# Tuning a minibinder against an AraC-like DNA-binding protein

The starting design is a 78-residue minibinder that lays two helices and their connecting loop against a largely helical site. Its target is an AraC-like DNA-binding protein from Streptomyces zagrosensis, possibly just one domain of it.

Target sequence: MSIRRLTTGFRALYGASVMEFHRRRCLDRAATLLVETDWPVSRIGHEVGYASPSNFGYAFRRDRGTTPVRFRRAHS

Starting design: MEEEEEKFDFTLDELFDTVKKLAREIGFVPYRGDVELQVDFFRELLSAMKPFLGPRLVISEETEEELFRKIREWLESQ

Predicted starting complex, target first:
Amino acid sequence: MSIRRLTTGFRALYGASVMEFHRRRCLDRAATLLVETDWPVSRIGHEVGYASPSNFGYAFRRDRGTTPVRFRRAHS
Amino acid sequence: MEEEEEKFDFTLDELFDTVKKLAREIGFVPYRGDVELQVDFFRELLSAMKPFLGPRLVISEETEEELFRKIREWLESQ
Repeated sequence: MSIRRLTTGFRALYGASVMEFHRRRCLDRAATLLVETDWPVSRIGHEVGYASPSNFGYAFRRDRGTTPVRFRRAHS
Repeated sequence: MEEEEEKFDFTLDELFDTVKKLAREIGFVPYRGDVELQVDFFRELLSAMKPFLGPRLVISEETEEELFRKIREWLESQ
């Protein structure tokens, strides 16, 4: 079996699962940074792979039920 | 071509290129930021792809270590 055949079958079976695990780890890392650093929220978003502060804020709120700013205040 | 026992001829460079292509196909885009978080993504990716390699294509521990060294260097160059 060639490695190139992996691309099609793998994406169909496992691609979304691997990306979802990564997204959750990114947001978990962001939560750690919010508590452990004084970095601006936008910088934390970029650190974990969000090019847009708005996309980071939206993703974080959907994952954690609260905004990054509010999360930091609750844990500082 | 290649299901044979002795068909273990993917080079480290070919494996590295394939892993990068798979990552892009499932939506991962490398970025300047937490390198170890991105390396962890690739560990999960490799683990998920191993069942598709078949019994004759075995990735040794040494090859995995070199693969992840190349991945880390590539991510650090972003």

From the binder's first helix, L22 and I26 reach target F10, as do L45 and F52 from the second. In the loop between them, binder D34 forms a salt bridge with target R29.

All structures and binding outcomes here are computed predictions, not measurements. Each variant is built on the baseline, the best design so far, and residues are the binder's unless marked as the target's.

## 1. E3→D and K21→R

E3 has no steady target contact, and K21 sits near the like charge of target R4. What do E3→D and K21→R achieve? The variant ranks about the same, and the baseline stays. R21 only grazes target I3 and T7, and both edits preserve charge, which may explain the tie.

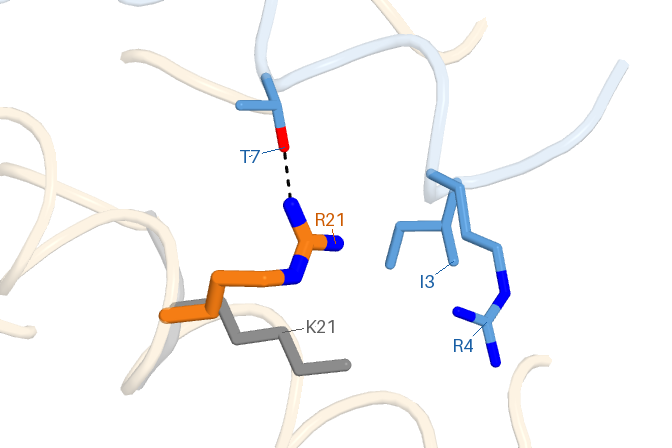
K21→R near target I3, R4 and T7, with the old side chain gray, the new one orange and target residues blue. Here and below, any dashes link polar atoms that lie close in one sampled model; some don't hold up in repeat predictions, and the text doesn't count them.

## 2. L45→V

L45 rests against target F10. How does the shorter side chain of L45→V fare? It ranks far worse and is dropped. V45 touches target V18 instead, suggesting that valine lacks the reach to cover the aromatic ring.

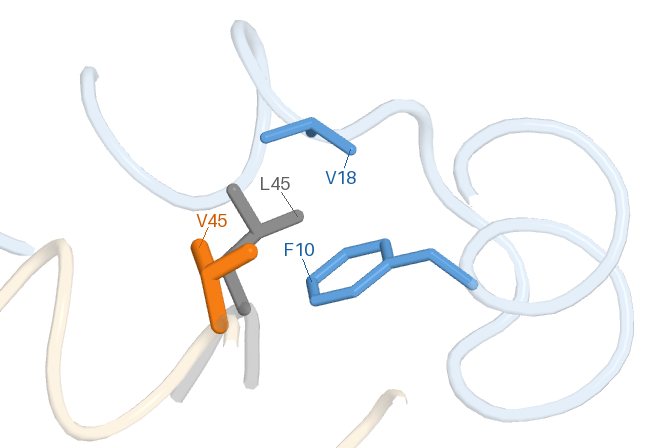
L45→V with target F10 and V18.

## 3. E25→D and Y31→F

E25 in the first helix touches target T7, while Y31 in the loop lies on target V48 and G49. What follows from E25→D with Y31→F? The pair is predicted to stabilize the complex and enters the baseline. D25 makes a backbone hydrogen bond with target R11, and F31 keeps the ring's contacts without the hydroxyl. Either edit could be responsible.

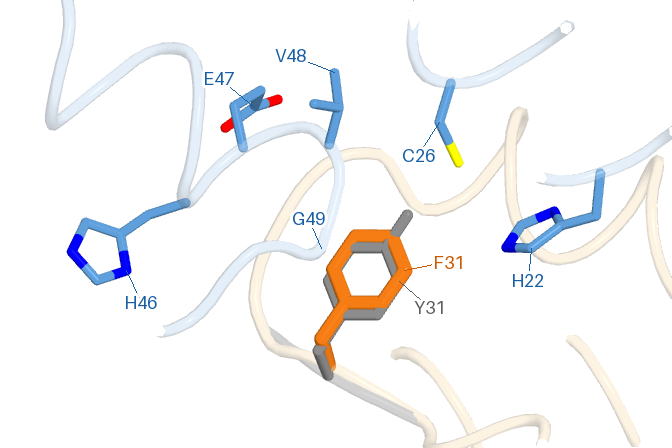
Y31→F beside target V48, G49 and their neighbors.

## 4. D40→E

D40, in the second helix, forms a salt bridge with target R25. Does lengthening it through D40→E matter? The ranking hardly moves, so the baseline stands. E40 still touches target R25 but loses the bridge, which therefore seems dispensable.

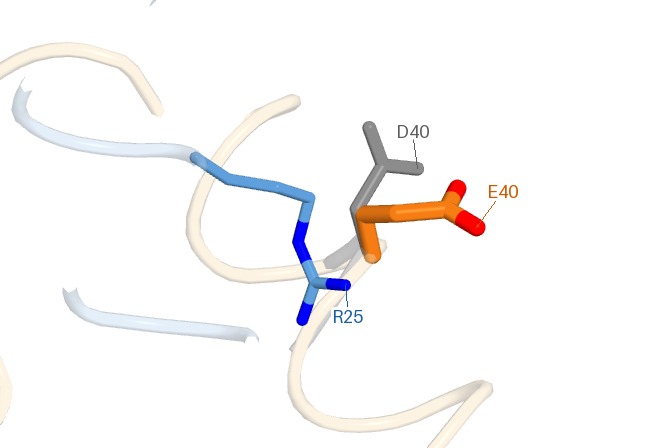
D40→E beside target R25.

## 5. T18→F and F31→W

T18 in the first helix brushes target I3, and F31 covers target V48 and G49. What does the added bulk of T18→F and F31→W do? It is predicted to destabilize the complex greatly, and neither edit is kept.

F18 reaches target I3 and L6, while W31 adds target H22 and a hydrogen bond to the backbone of target E47. However, L22 and I26 lose target F10, so the new contacts may come at the expense of more valuable packing.

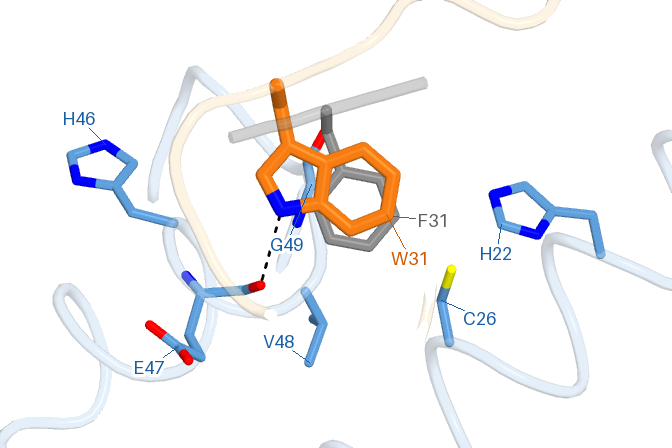
F31→W among target H22, E47, V48 and G49.

## 6. D13→E, K21→E and D40→E

In this baseline, D13 and K21 in the first helix lack steady target contacts, and D40 pairs with target R25. How do D13→E, K21→E and D40→E fare together? The variant ranks better and becomes the baseline.

E21 forms a salt bridge with target R4, E13 stays free, and E40 touches target R25 without a bridge. Binder F10 and E14 also gain contact with target I3. The new charge pair is a plausible cause, though no variant isolates it.

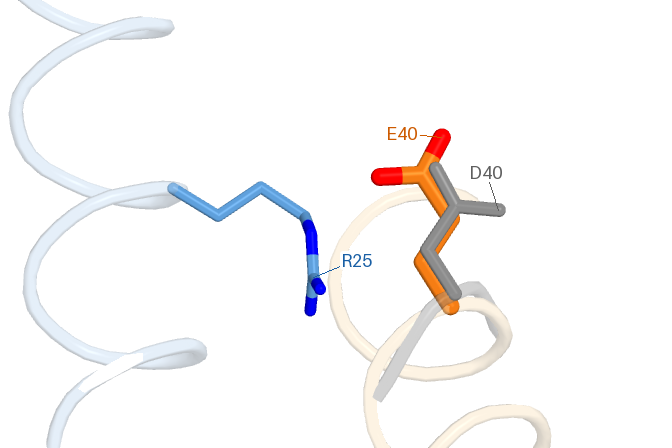
D40→E with target R25.

## 7. F31→H

F31 still lies over target V48 and G49. What happens when F31→H changes the ring? The result ranks worse, so phenylalanine stays. H31 has the same partners, but a smaller, more polar ring probably suits this nonpolar patch less well.

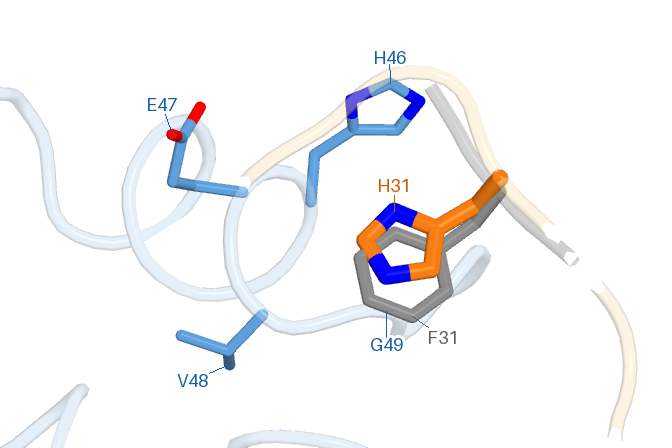
F31→H alongside target H46 through G49.

## 8. F10→Y and M49→F

Binder F10, in a loop, touches target I3, and M49 in the second helix meets target F10. Where do F10→Y and M49→F lead? They rank far worse and are discarded. F49 adds target L6, but Y10, E14 and L15 all lose target I3. Crowding may displace the first helix, though the blame cannot be divided.

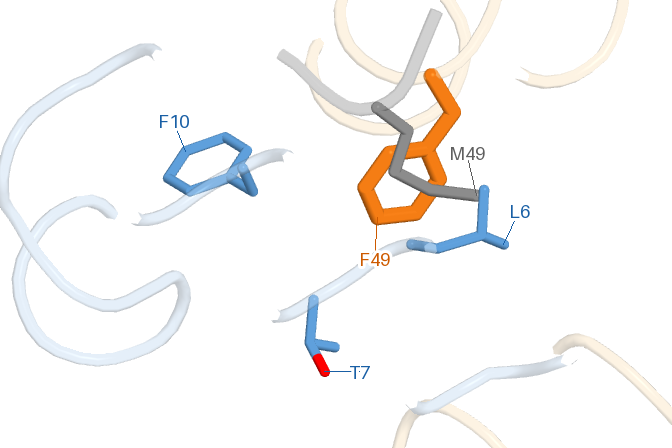
M49→F near target L6, T7 and F10.

## 9. E44→W

E44, in the second helix, only skims target V18, F21 and R25. What does E44→W make of that position? It is predicted to destabilize the complex and is not kept. W44 settles against target V18 and F21 while I26 loses target F10, so the large ring may disturb the neighboring fit.

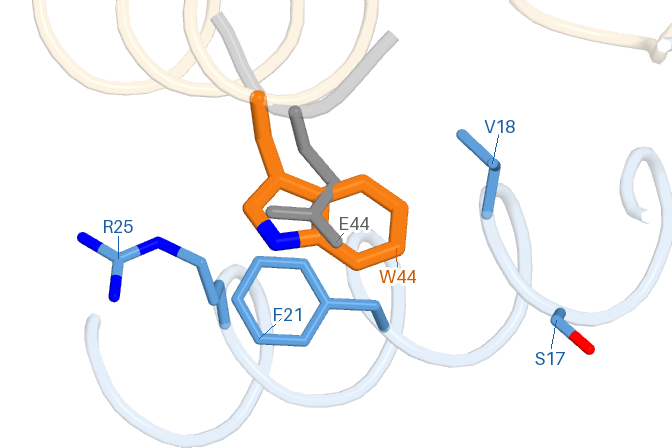
E44→W facing target V18, F21 and R25.

## 10. E14→L, L37→F and F52→M

E14 hydrogen-bonds to the backbone of target I3. Along the second helix, L37 contacts target R25, C26 and V48, and F52 contacts target T7, G9, F10, L13 and Y14. How do E14→L, L37→F and F52→M compare? The variant ranks far worse, leaving the baseline unchanged.

L14 has no steady partner, F37 adds target R29, and M52 loses target T7 and Y14. Reduced coverage may matter, but any of the edits could contribute.

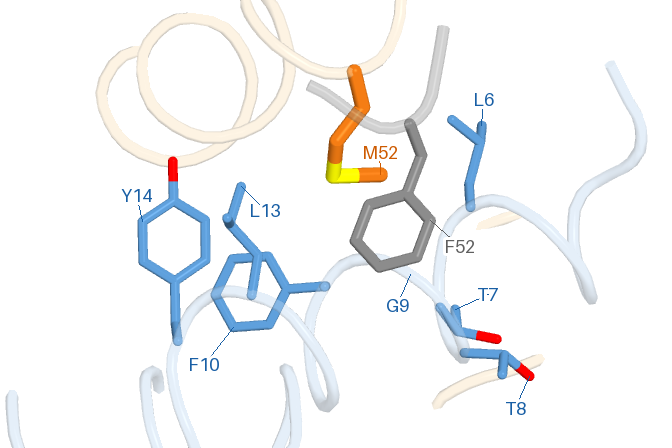
F52→M amid target G9, F10, L13 and Y14.

## 11. D34→N and R56→E

D34 pairs with target R29 and makes backbone hydrogen bonds with target E47, while R56, in a later loop, touches target L6. What comes of changing their charges with D34→N and R56→E? A large destabilization is predicted, and both are dropped. N34 keeps the hydrogen bonds but loses the salt bridge, and E56 has no steady contact. The missing bridge is a reasonable suspect, although it is not tested alone.

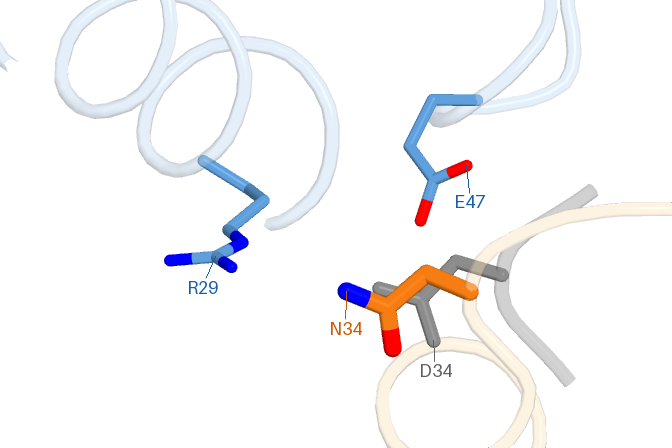
D34→N with target R29 and E47.

## 12. L22→Y and G33→I

L22 leans on target T7, and G33 in the loop lightly meets target H46 and E47. How does the design respond to L22→Y with G33→I? It ranks far worse, and the baseline holds. The variant cannot be placed reliably on the target, so contacts offer no explanation.

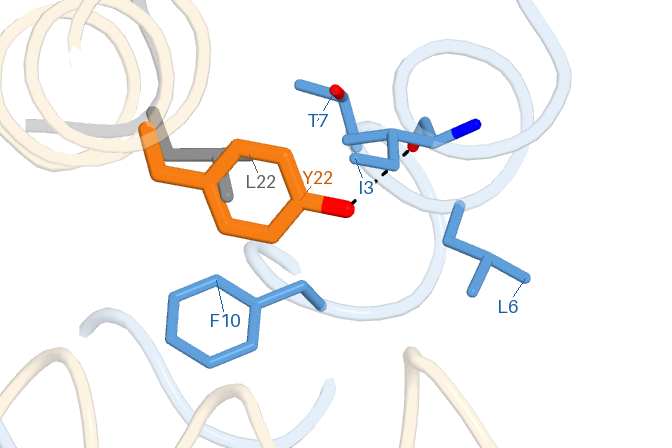
L22→Y near target I3, L6, T7 and F10.

## 13. P51→D

P51 sits in the second helix without a steady target partner. Does P51→D make a difference? It is predicted to stabilize the complex and is carried forward. D51 touches target Y14, E44 gains target F21 and F52 gains target L6, although binder F10 and E14 release target I3. The benefit may come from these new contacts or from relieving the helix of a proline.

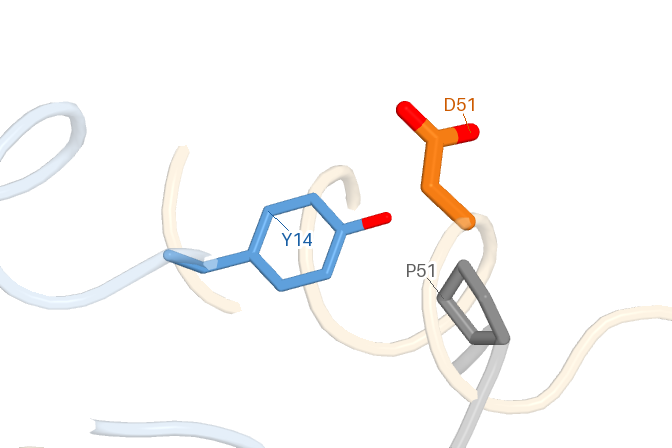
P51→D beside target Y14.

## 14. F8→W and G27→V

Both F8 and G27 lie in loops, the former against target M1 and the latter just reaching target M19. What is the effect of F8→W with G27→V? The variant ranks far worse and is set aside. Its placement is too uncertain to interpret, though valine might resist a backbone turn that glycine allows.

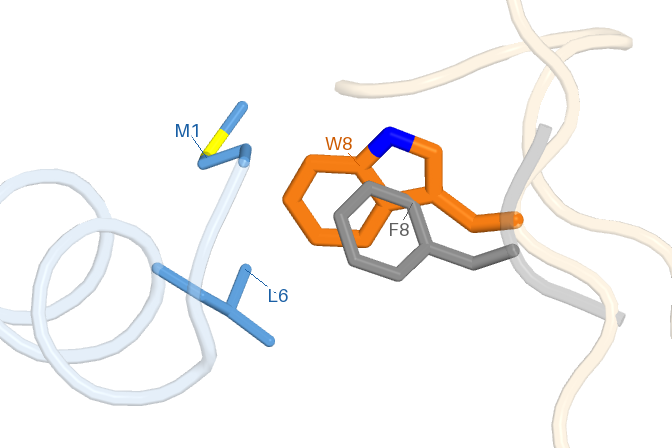
F8→W near target M1 and L6, with the variant overlaid on the baseline's pose.

## 15. L37→M

L37 nestles among target R25, C26, R29 and V48. How does the more flexible chain of L37→M do here? It ranks worse, so leucine remains. M37 loses target R25, suggesting that leucine's branched shape fills the site better.

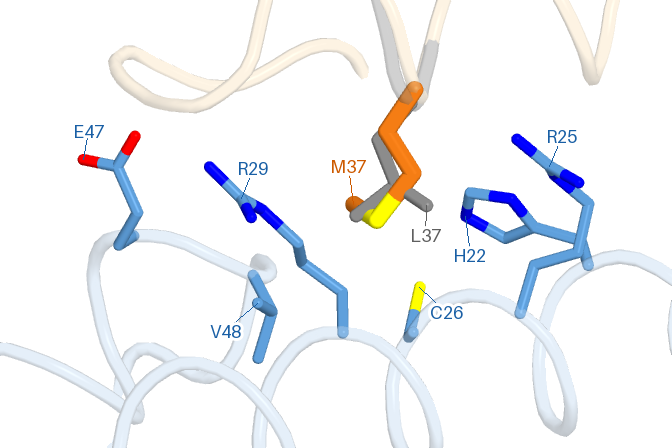
L37→M among target R25, C26, R29 and V48.

## 16. L45→Y and R56→I

L45 now spans target F10 and V18, and R56 grazes target M1. What do L45→Y and R56→I bring? They are predicted to destabilize the complex severely and are rejected. Y45 keeps the same partners and I56 has no steady ones, but the binder shifts, parting I26 from target F10 and D51 from target Y14. Tyrosine may be too large here, though its effect is not isolated.

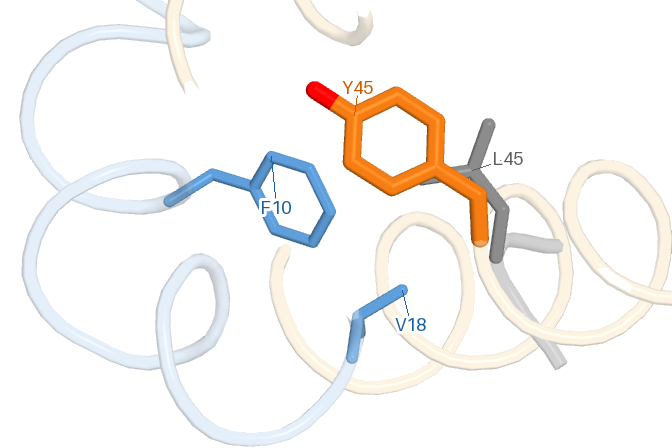
L45→Y with target F10 and V18.

## 17. D25→Y and F41→T

D25 touches target R11, while F41 in the second helix covers target V18, M19 and H22. How does D25→Y with F41→T turn out? It ranks worse, and neither edit stays. Y25 hydrogen-bonds to target R11 and T41 to target H22, but T41 misses target V18 and M19. The polar gains may not repay the lost nonpolar packing.

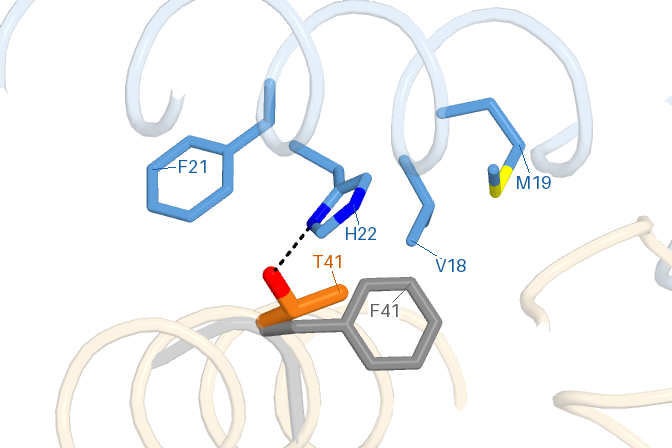
F41→T facing target V18, M19 and H22.

## 18. F31→T

With the ring of F31 on target V48 and G49, what does F31→T change? Destabilization is predicted, and the baseline is retained. T31 keeps only target G49, and D34 loses a hydrogen bond with target E47. As with histidine, a smaller, more polar side chain seems a poorer match.

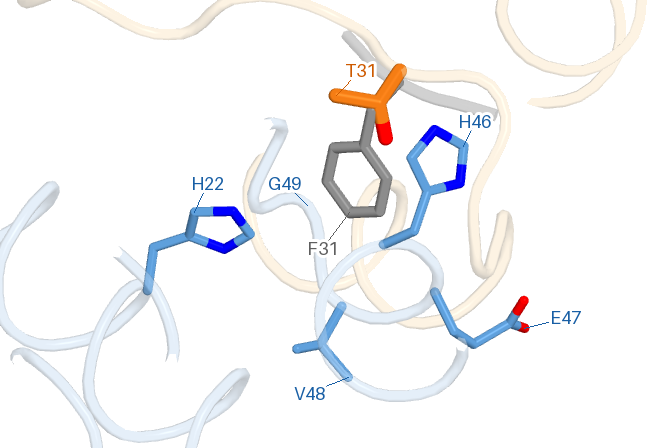
F31→T near target E47, V48 and G49.

## The final design and what this target wants

The best design comes from variant 13 and ranks far better than the start, with a confidently predicted interface. It carries D13→E, K21→E, E25→D, Y31→F, D40→E and P51→D.

Final design: MEEEEEKFDFTLEELFDTVKELARDIGFVPFRGDVELQVEFFRELLSAMKDFLGPRLVISEETEEELFRKIREWLESQ

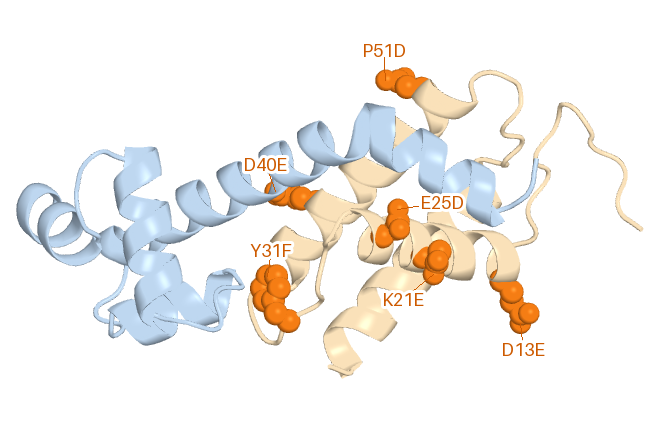
The final complex, with the target pale blue, the binder pale orange and side chains changed from the start as orange spheres.

The predictions favor closely fitted nonpolar side chains: L22, I26, L45 and F52 around target F10, F41 over target V18 and M19, and F31 and L37 at target V48. Single edits support phenylalanine at 31 and leucine at 37 and 45, while the others rest on contacts or combined edits.

Around that core, they favor aspartate over proline at 51 and, less certainly, acidic side chains at 34 and 21 facing target R29 and R4. They disfavor shrinking the core residues or adding bulky aromatics, even when new contacts appear. Replacing loop glycines 27 and 33 also looks risky, though each changes only alongside another edit.